The target is DNA-directed RNA polymerase subunit Rpo4 from Thermoproteaceae.

Target sequence: MSVKKIRKSEEIPNAAALAILRELATTTQLSEDQRKTLDYLEKVTKRTREESERIMRQLVEKFGFTRITAIQLVNLSIDSTEELKTILSHLERREFSEGELKEILKILTGQ

Starting minibinder sequence: MIEIKDPSKVKVIPVKFPDGSQASLNVWEDEETGEEENVLAVFVSSEDAPEPEIDEVTEEERAAILEIINSPEMQAAFAASAEILRRRRGQ

The two are predicted to dock like this:
């Protein structure tokens, strides 16, 4: 029996994980850990998978963000420039103008 | 982008860290090759995040999770989450 290897790994936003677990719940009985994770994701997820993935693509294309940066921006429900500055200072190596921050927020909020 | 071919083969293993961040290890096998675990990480930030059942996580699975979360990029994401949560609590 061969040793299994991780060939591919990809980070996903909460909304994608929620969609996966919802689909799984329609076809199987969830384990206790799966149910706990589903219940948590139901509580904290504010966007659909489609909306999250669209926003992430826009952020990467327009600002060159890493995938992890884009994921954290959609997951944490950022809605102010103060919080946005905080998270970007950890995840990106440059400063952002107030105009850029407002544009990022417009993308995040769908306006 | 990871394409999930058979959702019924996905194993979800939640892991909660002391800073309140959380990840899920999602594992399945490619039936054609008999290889590949696709690791799906969920970045959540909440004091309410559930505690995993320790008996459902094998030693090999735990080691795989730790390898992913110990990367510098992932550690920066956790630090960012922790700072946001700290500030929200301090309001």
């Amino acid at each position: 029996m061969s040793v299994k290897k991780i060939r591919k790994s990809e980070e996903i936003p909460n909304a994608a994980a929620l969609a996966i677990l919802r689909e799984l719940a329609t076809t199987t009985q969830l384990s206790e850990d799966q149910r706990k994770t589903l219940d948590y994701l139901e509580k904290v997820t504010k966007r659909t998978r489609e909306e999250s993935e669209r926003i992430m693509r826009q952020l990467v294309e327009k600002f060159g963000f890493t995938r992890i940066t884009a994921i954290q921006l959609v997951n944490l429900s950022i809605d102010s420039t103060e919080e946005l500055k905080t998270i970007l200072s950890h995840l990106e190596r440059r400063e952002f103008s107030e105009g850029e921050l407002k544009e990022i927020l417009k993308i995040l909020t769908g306006q | 982008m990871i394409e999930i071919k058979d959702p019924s083969k996905v194993k979800v293993i939640p892991v909660k860290f002391p800073d309140g961040s959380q990840a899920s290890l999602n594992v399945w096998e490619d039936e054609e090759t008999g290889e590949e675990e696709n690791v799906l990480a969920v970045f959540v930030s909440s004091e309410d995040a559930p505690e995993p059942e320790i008996d459902e996580v094998t030693e090999e699975e735990r080691a795989a999770i730790l390898e992913i979360i110990n990367s510098p990029e992932m550690q920066a994401a956790f630090a960012a989450s922790a700072e946001i949560l700290r500030r929200r609590r301090g309001q």

Every structure and outcome here is a computed prediction, and no binding has been measured.

The first mutant is E36D/L40I/R88E. Binder Glu36 forms a salt bridge with target Arg7, Leu40 rests on target Ile12, and Arg88 engages both target Glu83 and the backbone of target Leu76. This variant shows far poorer predicted binding, so the starting design remains the incumbent, the best so far. The mutant cannot be placed reliably on the target. Reversing a charge beside target Glu83 is a plausible cause, though the swaps cannot be separated.

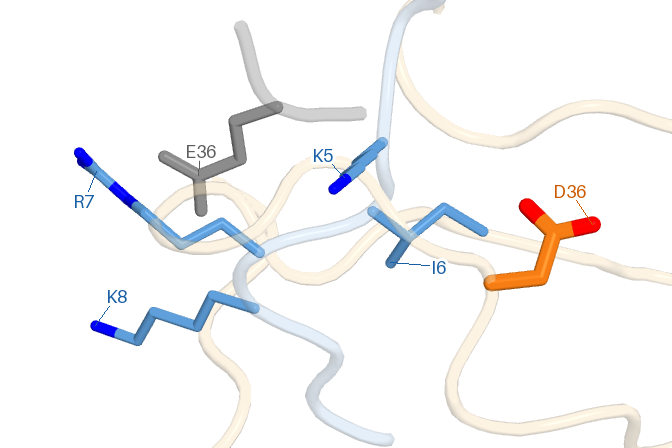
E36D overlaid on the earlier pose, with the old side chain gray, the new one orange, and target Lys5, Ile6, Arg7 and Lys8 blue. In every panel, a dashed line is a polar contact in that particular model; the text goes by what most predictions agree on, which may be fewer bonds.

N38Y/D55A alters binder Asn38, which grazes target Lys8, and Asp55, which has no lasting contact. With these swaps, binding should strengthen greatly, and both are kept. Tyr38 has no steady partner and Ala55 only brushes target Asp33, but the binder repositions. Its Ala23 now pairs backbones with target Ile12, and its Ser21 hydrogen-bonds to target Asn14. The benefit seems indirect.

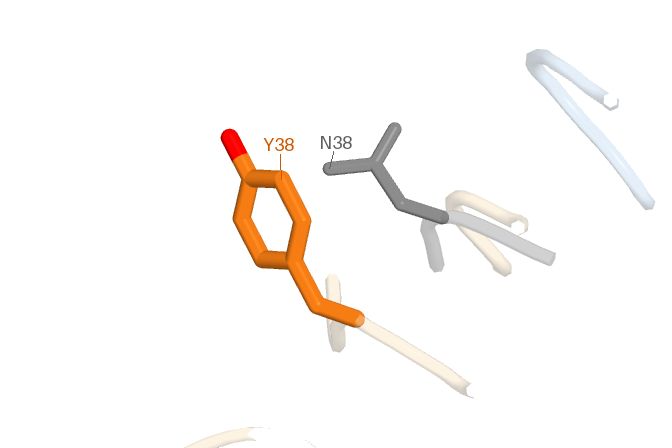
N38Y in the new pose, with no target residue near enough to draw.

V12E/E32R replaces binder Val12, which lies against target Leu21 and Gln34, and Glu32, an unengaged loop residue. The pair is predicted to make the binder far inferior to the incumbent. Neither new residue holds a contact, and the pose moves, breaking the bonds to target Ile12 and Asn14. A carboxylate probably suits the greasy surface around target Leu21 poorly.

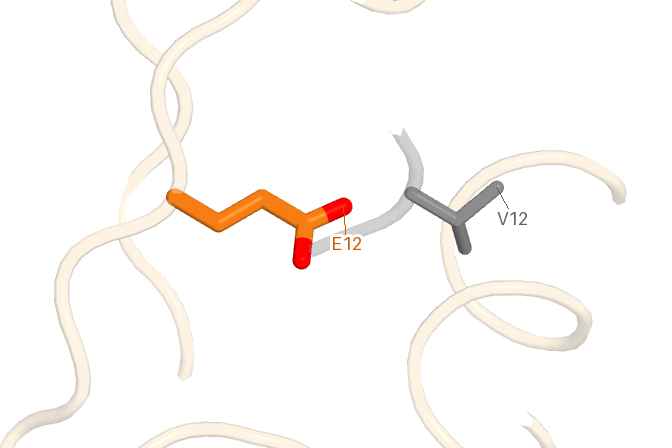
V12E in the mutant's pose, with no target residue within drawing range.

Q22M/A23G falls in the binder's second strand, where Gln22 skims several target residues and Ala23 pairs with target Ile12. The mutant shows poorer modelled binding and is dropped. In a shifted pose, Met22 reaches target Thr37, but backbone pairing with target Ile12 and Glu10 disappears. Glycine's flexibility may loosen the strand.

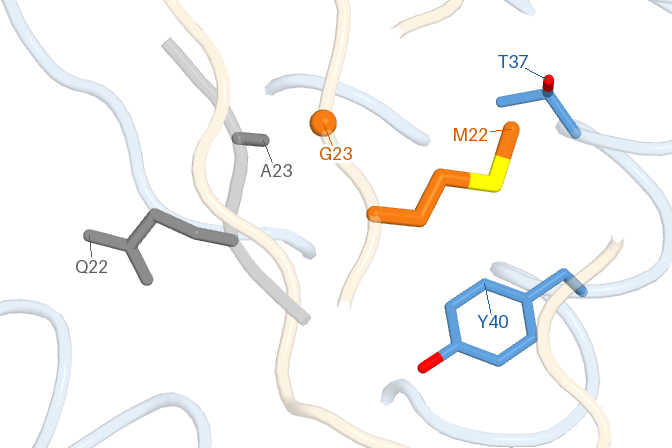
Q22M/A23G with target Thr37 and Tyr40.

E31D/A64Q changes binder Glu31, which pairs backbones with target Val3 and touches target Lys5, and Ala64, a first-helix residue against target Ile6. When these swaps are applied, binding should weaken sharply, so the incumbent stays. Gln64 bonds to the backbone of target Ile6, but Asp31 disengages, and the displaced binder loses its pairing with target Ile12. One new hydrogen bond apparently cannot repay a disturbed alignment.

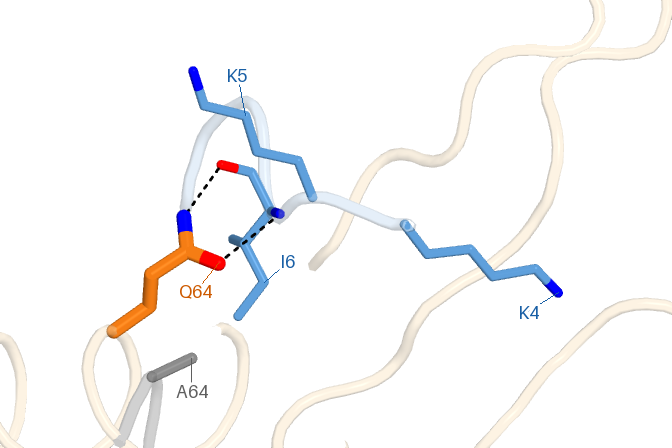
A64Q beside target Lys4, Lys5 and Ile6.

In V10W/V44H/E83N, binder Val10 initially grazes target Ile20 and Leu24, Val44 leans on target Tyr40, and Glu83 hydrogen-bonds to target His90. The result is expected to be a weaker binder than the incumbent. His44 adds a hydrogen bond to target Thr37, but Trp10 finds no partner and Asn83 touches target His90 without bonding. Those losses may outweigh the gain.

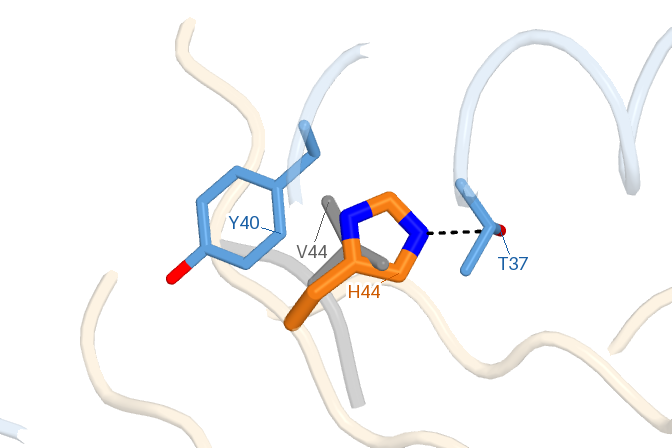
V44H with target Thr37 and Tyr40.

D19F/V27E/S45P involves binder Asp19, which lacks a steady contact, Val27, which pairs backbones with target Arg7 and Lys8, and Ser45, which brushes target Tyr40. This mutant shows better predicted binding and becomes the incumbent. Glu27 keeps the pairing and adds a salt bridge to target Arg7, Pro45 settles against target Tyr40, and Phe19 stays free. Binder Glu61 also gains a salt bridge to target Lys4. Matching acids to this basic stretch probably contributes.

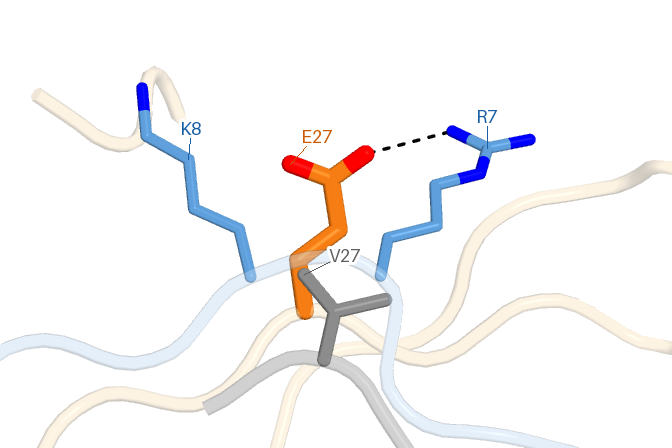
V27E alongside target Arg7 and Lys8.

A23I/E29Q enlarges binder Ala23, next to target Ile12, and neutralizes Glu29, which pairs with the backbone of target Lys5 and forms a salt bridge with target Arg7. Contact with the target should weaken, and neither swap is kept. The backbone bonds survive and Ile23 also reaches target Asn14 and Ala17, but the salt bridges from binder positions 29 and 61 vanish. Crowding or reduced charge attraction could be responsible.

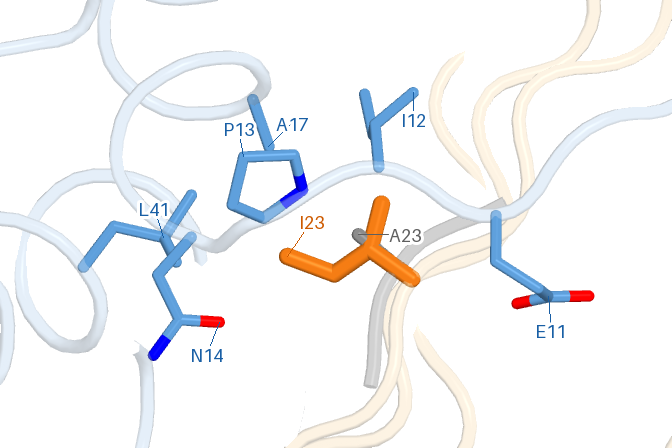
A23I among target residues including Ile12, Asn14 and Ala17.

L25Y/E29L changes that same glutamate and binder Leu25, which pairs with target Glu10 and nestles against target Ile12 and Ile20. This leaves predicted binding inferior to the incumbent's. Tyr25 no longer touches target Ile20, and the salt bridges from binder positions 29 and 61 are again absent. A large ring may fit the aliphatic patch less well than leucine.

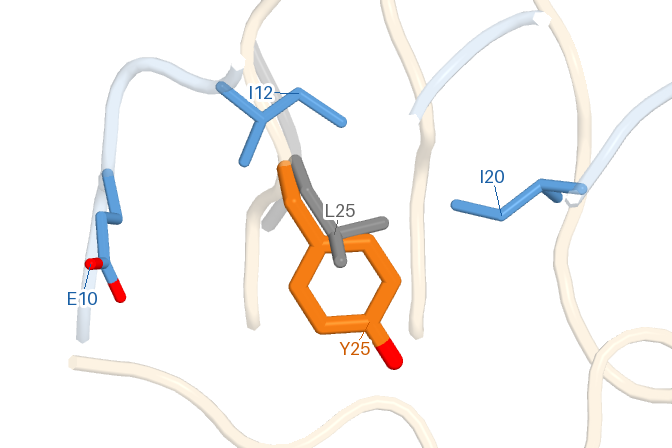
L25Y near target Glu10, Ile12 and Ile20.

E29F/R87K replaces binder Glu29, the partner of target Arg7, and second-helix Arg87, which bonds to target Glu82 and Thr86. Computed binding is about unchanged, so the incumbent stands. Phe29 keeps its backbone bond and lies against target Arg7, while Lys87 merely skims target Thr86. Neither original salt bridge appears indispensable.

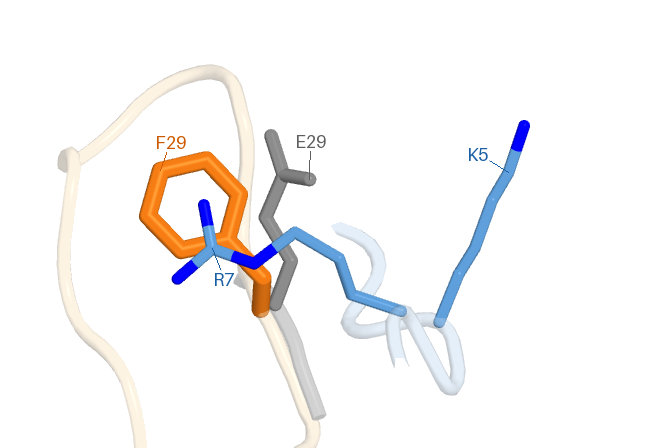
E29F with target Lys5 and Arg7.

M74N/R87K combines the same arginine swap with one at binder Met74, which rests on target Glu11 and Ile68. Binding should persist at about the same level, and the mutant is not adopted. Asn74 hydrogen-bonds to target Glu11, perhaps offsetting the lost nonpolar contact.

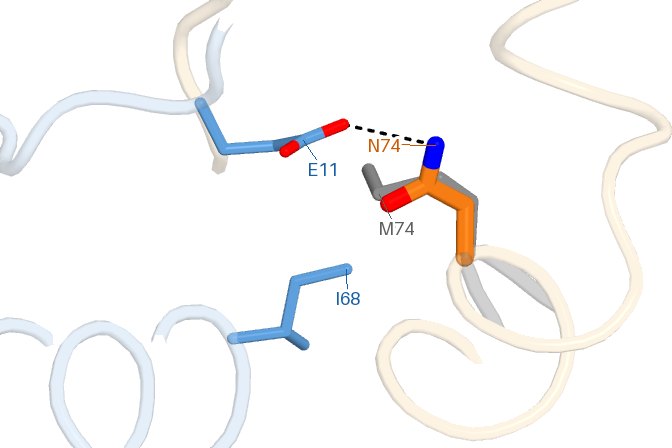
M74N beside target Glu11 and Ile68.

M1E/V42T alters binder Met1, loosely near target Lys8, Glu10 and Glu53, and third-strand Val42, which meets target Thr37 and Leu41. The pair is predicted to make the binder inferior to the incumbent. Glu1 remains peripheral, and Thr42 keeps only target Thr37. Trading a methyl group for a hydroxyl may cost useful hydrophobic contact.

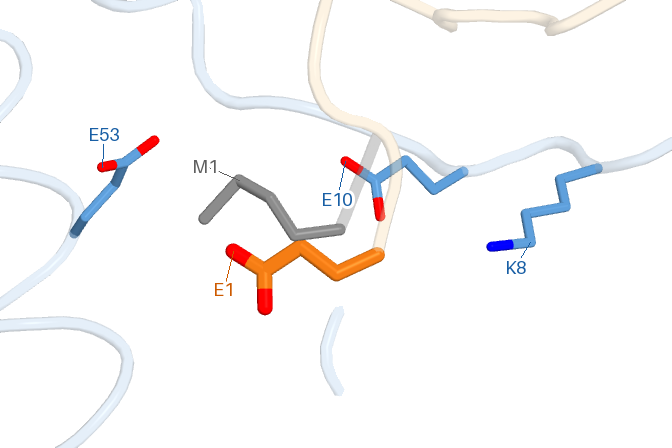
M1E with target Lys8, Glu10 and Glu53.

In E27S/E36L/A80V, binder Glu27 starts out bonded to target Arg7, Glu36 grazes that arginine, and Ala80 touches target His90. The variant shows essentially unchanged predicted binding and is set aside. Ser27 retains only its backbone bond to target Lys8, whereas Val80 spreads across target Thr86, Ile87, His90 and Leu91. Fuller helix packing may balance the losses along the strand.

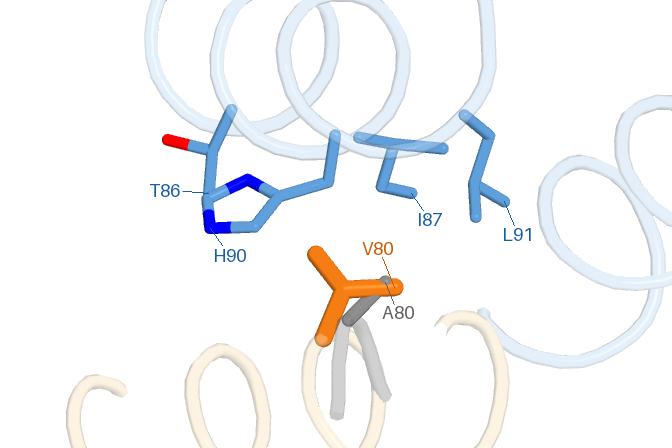
A80V facing target Thr86, Ile87, His90 and Leu91.

I4L/S24V changes binder Ile4, a loop residue against target Ile20, and Ser24, which lightly touches target Ser9, Glu10 and Glu11. With both applied, binding should strengthen, making this the new incumbent. Local contacts hardly change and do not explain the gain. Elsewhere, binder Ser8 meets target Thr27 and binder Val12 meets target Leu24. Valine's preference for strands might steady the paired backbone.

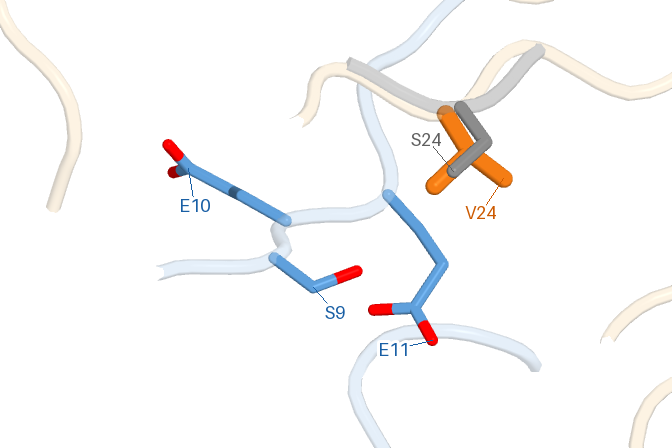
S24V across from target Ser9, Glu10 and Glu11.

L25H/A76L replaces binder Leu25, seated on target Ile12, and Ala76, at the fringe of target His90 and Leu91. Binding is expected to be inferior to the incumbent's. Both positions keep their partners, but contacts from binder Ser8 and Val10 to target Thr27 and Ile20 slip away. Like tyrosine, histidine may be a poor match for this aliphatic surface.

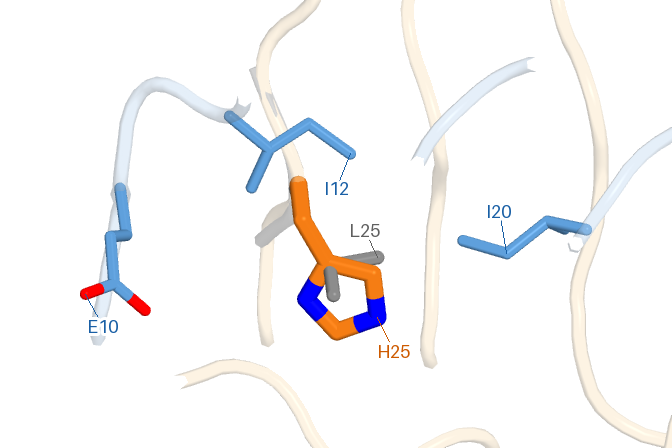
L25H with target Glu10, Ile12 and Ile20.

P14A/N26Q/E47P involves binder Pro14, on target Asp33 and Gln34, Asn26, which touches target Ile6 and bonds to target Ser9, and the unengaged Glu47. Modelled binding is much the same, so the incumbent remains. Gln26 preserves the hydrogen bond and Ala14 still meets target Asp33, which may explain the tolerance.

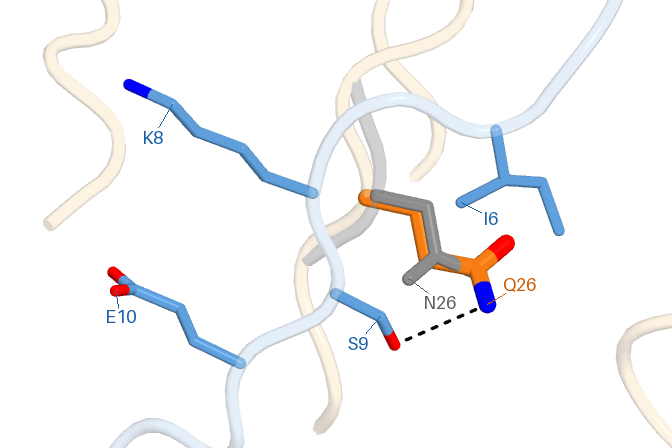
N26Q near target Ile6, Lys8, Ser9 and Glu10.

I2N/V12H/V44L changes binder Ile2, against target Lys8 and Glu10, Val12, against target Leu21 and Leu24, and Val44, against target Thr37 and Tyr40. With these swaps, binding should weaken, and they are discarded. Asn2 leaves its partners, His12 bonds to target Thr37 but loses target Leu24, and Leu44 keeps the same neighbours. Lost nonpolar packing is a likely cause, consistent with the glutamate tried at position 12.

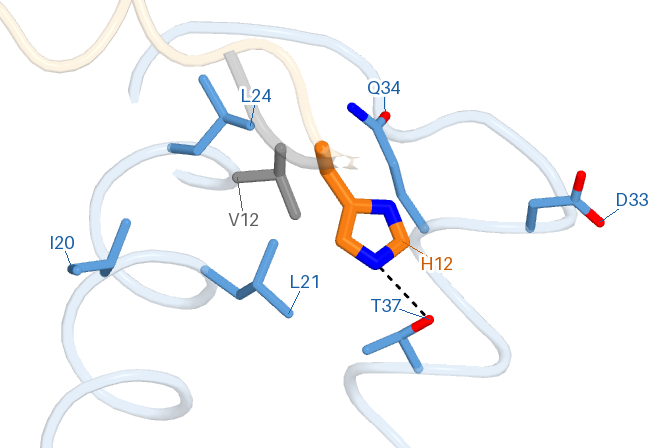
V12H among target residues including Leu21, Leu24, Gln34 and Thr37.

The best design overall carries I4L/D19F/S24V/V27E/N38Y/S45P/D55A. It is predicted to bind far better than the start, with a confidently modelled interface.

Final sequence: MIELKDPSKVKVIPVKFPFGSQAVLNEWEDEETGEEEYVLAVFVPSEDAPEPEIAEVTEEERAAILEIINSPEMQAAFAASAEILRRRRGQ

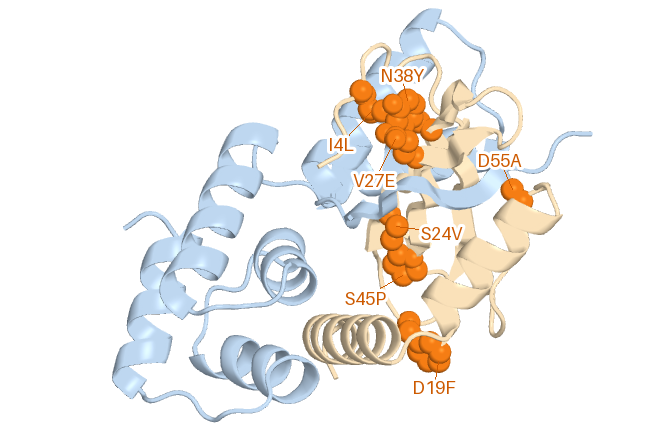
The final complex, with the target pale blue, the binder pale orange and the changed side chains as orange spheres.

The predictions favor a binder that pairs its backbone, from Ala23 to Glu31, with the target stretch from Val3 to Ile12. Because every mutant combines swaps, preferences at single positions are inferences. Along that binder strand, they point to alanine at 23, a strand-forming residue at 24 and leucine at 25. Acids at binder positions 27, 29 and 61 complement target Arg7 and Lys4, although individual salt bridges appear replaceable.

The predictions also favor nonpolar binder side chains at 2 against target Lys8, at 4, 10, 12 and 40 around target Ile20, Leu21 and Leu24, and at 42, 44 and 45 by target Thr37 and Tyr40. The binder's second helix supplies a small nonpolar residue at 80 and Ile84 near target Ile87, plus Arg88 opposite target Glu83. The binder changes to avoid appear to be glycine or bulk at 23, rings at 25, polar residues at 2, 12 or 42, and a negative charge at 88.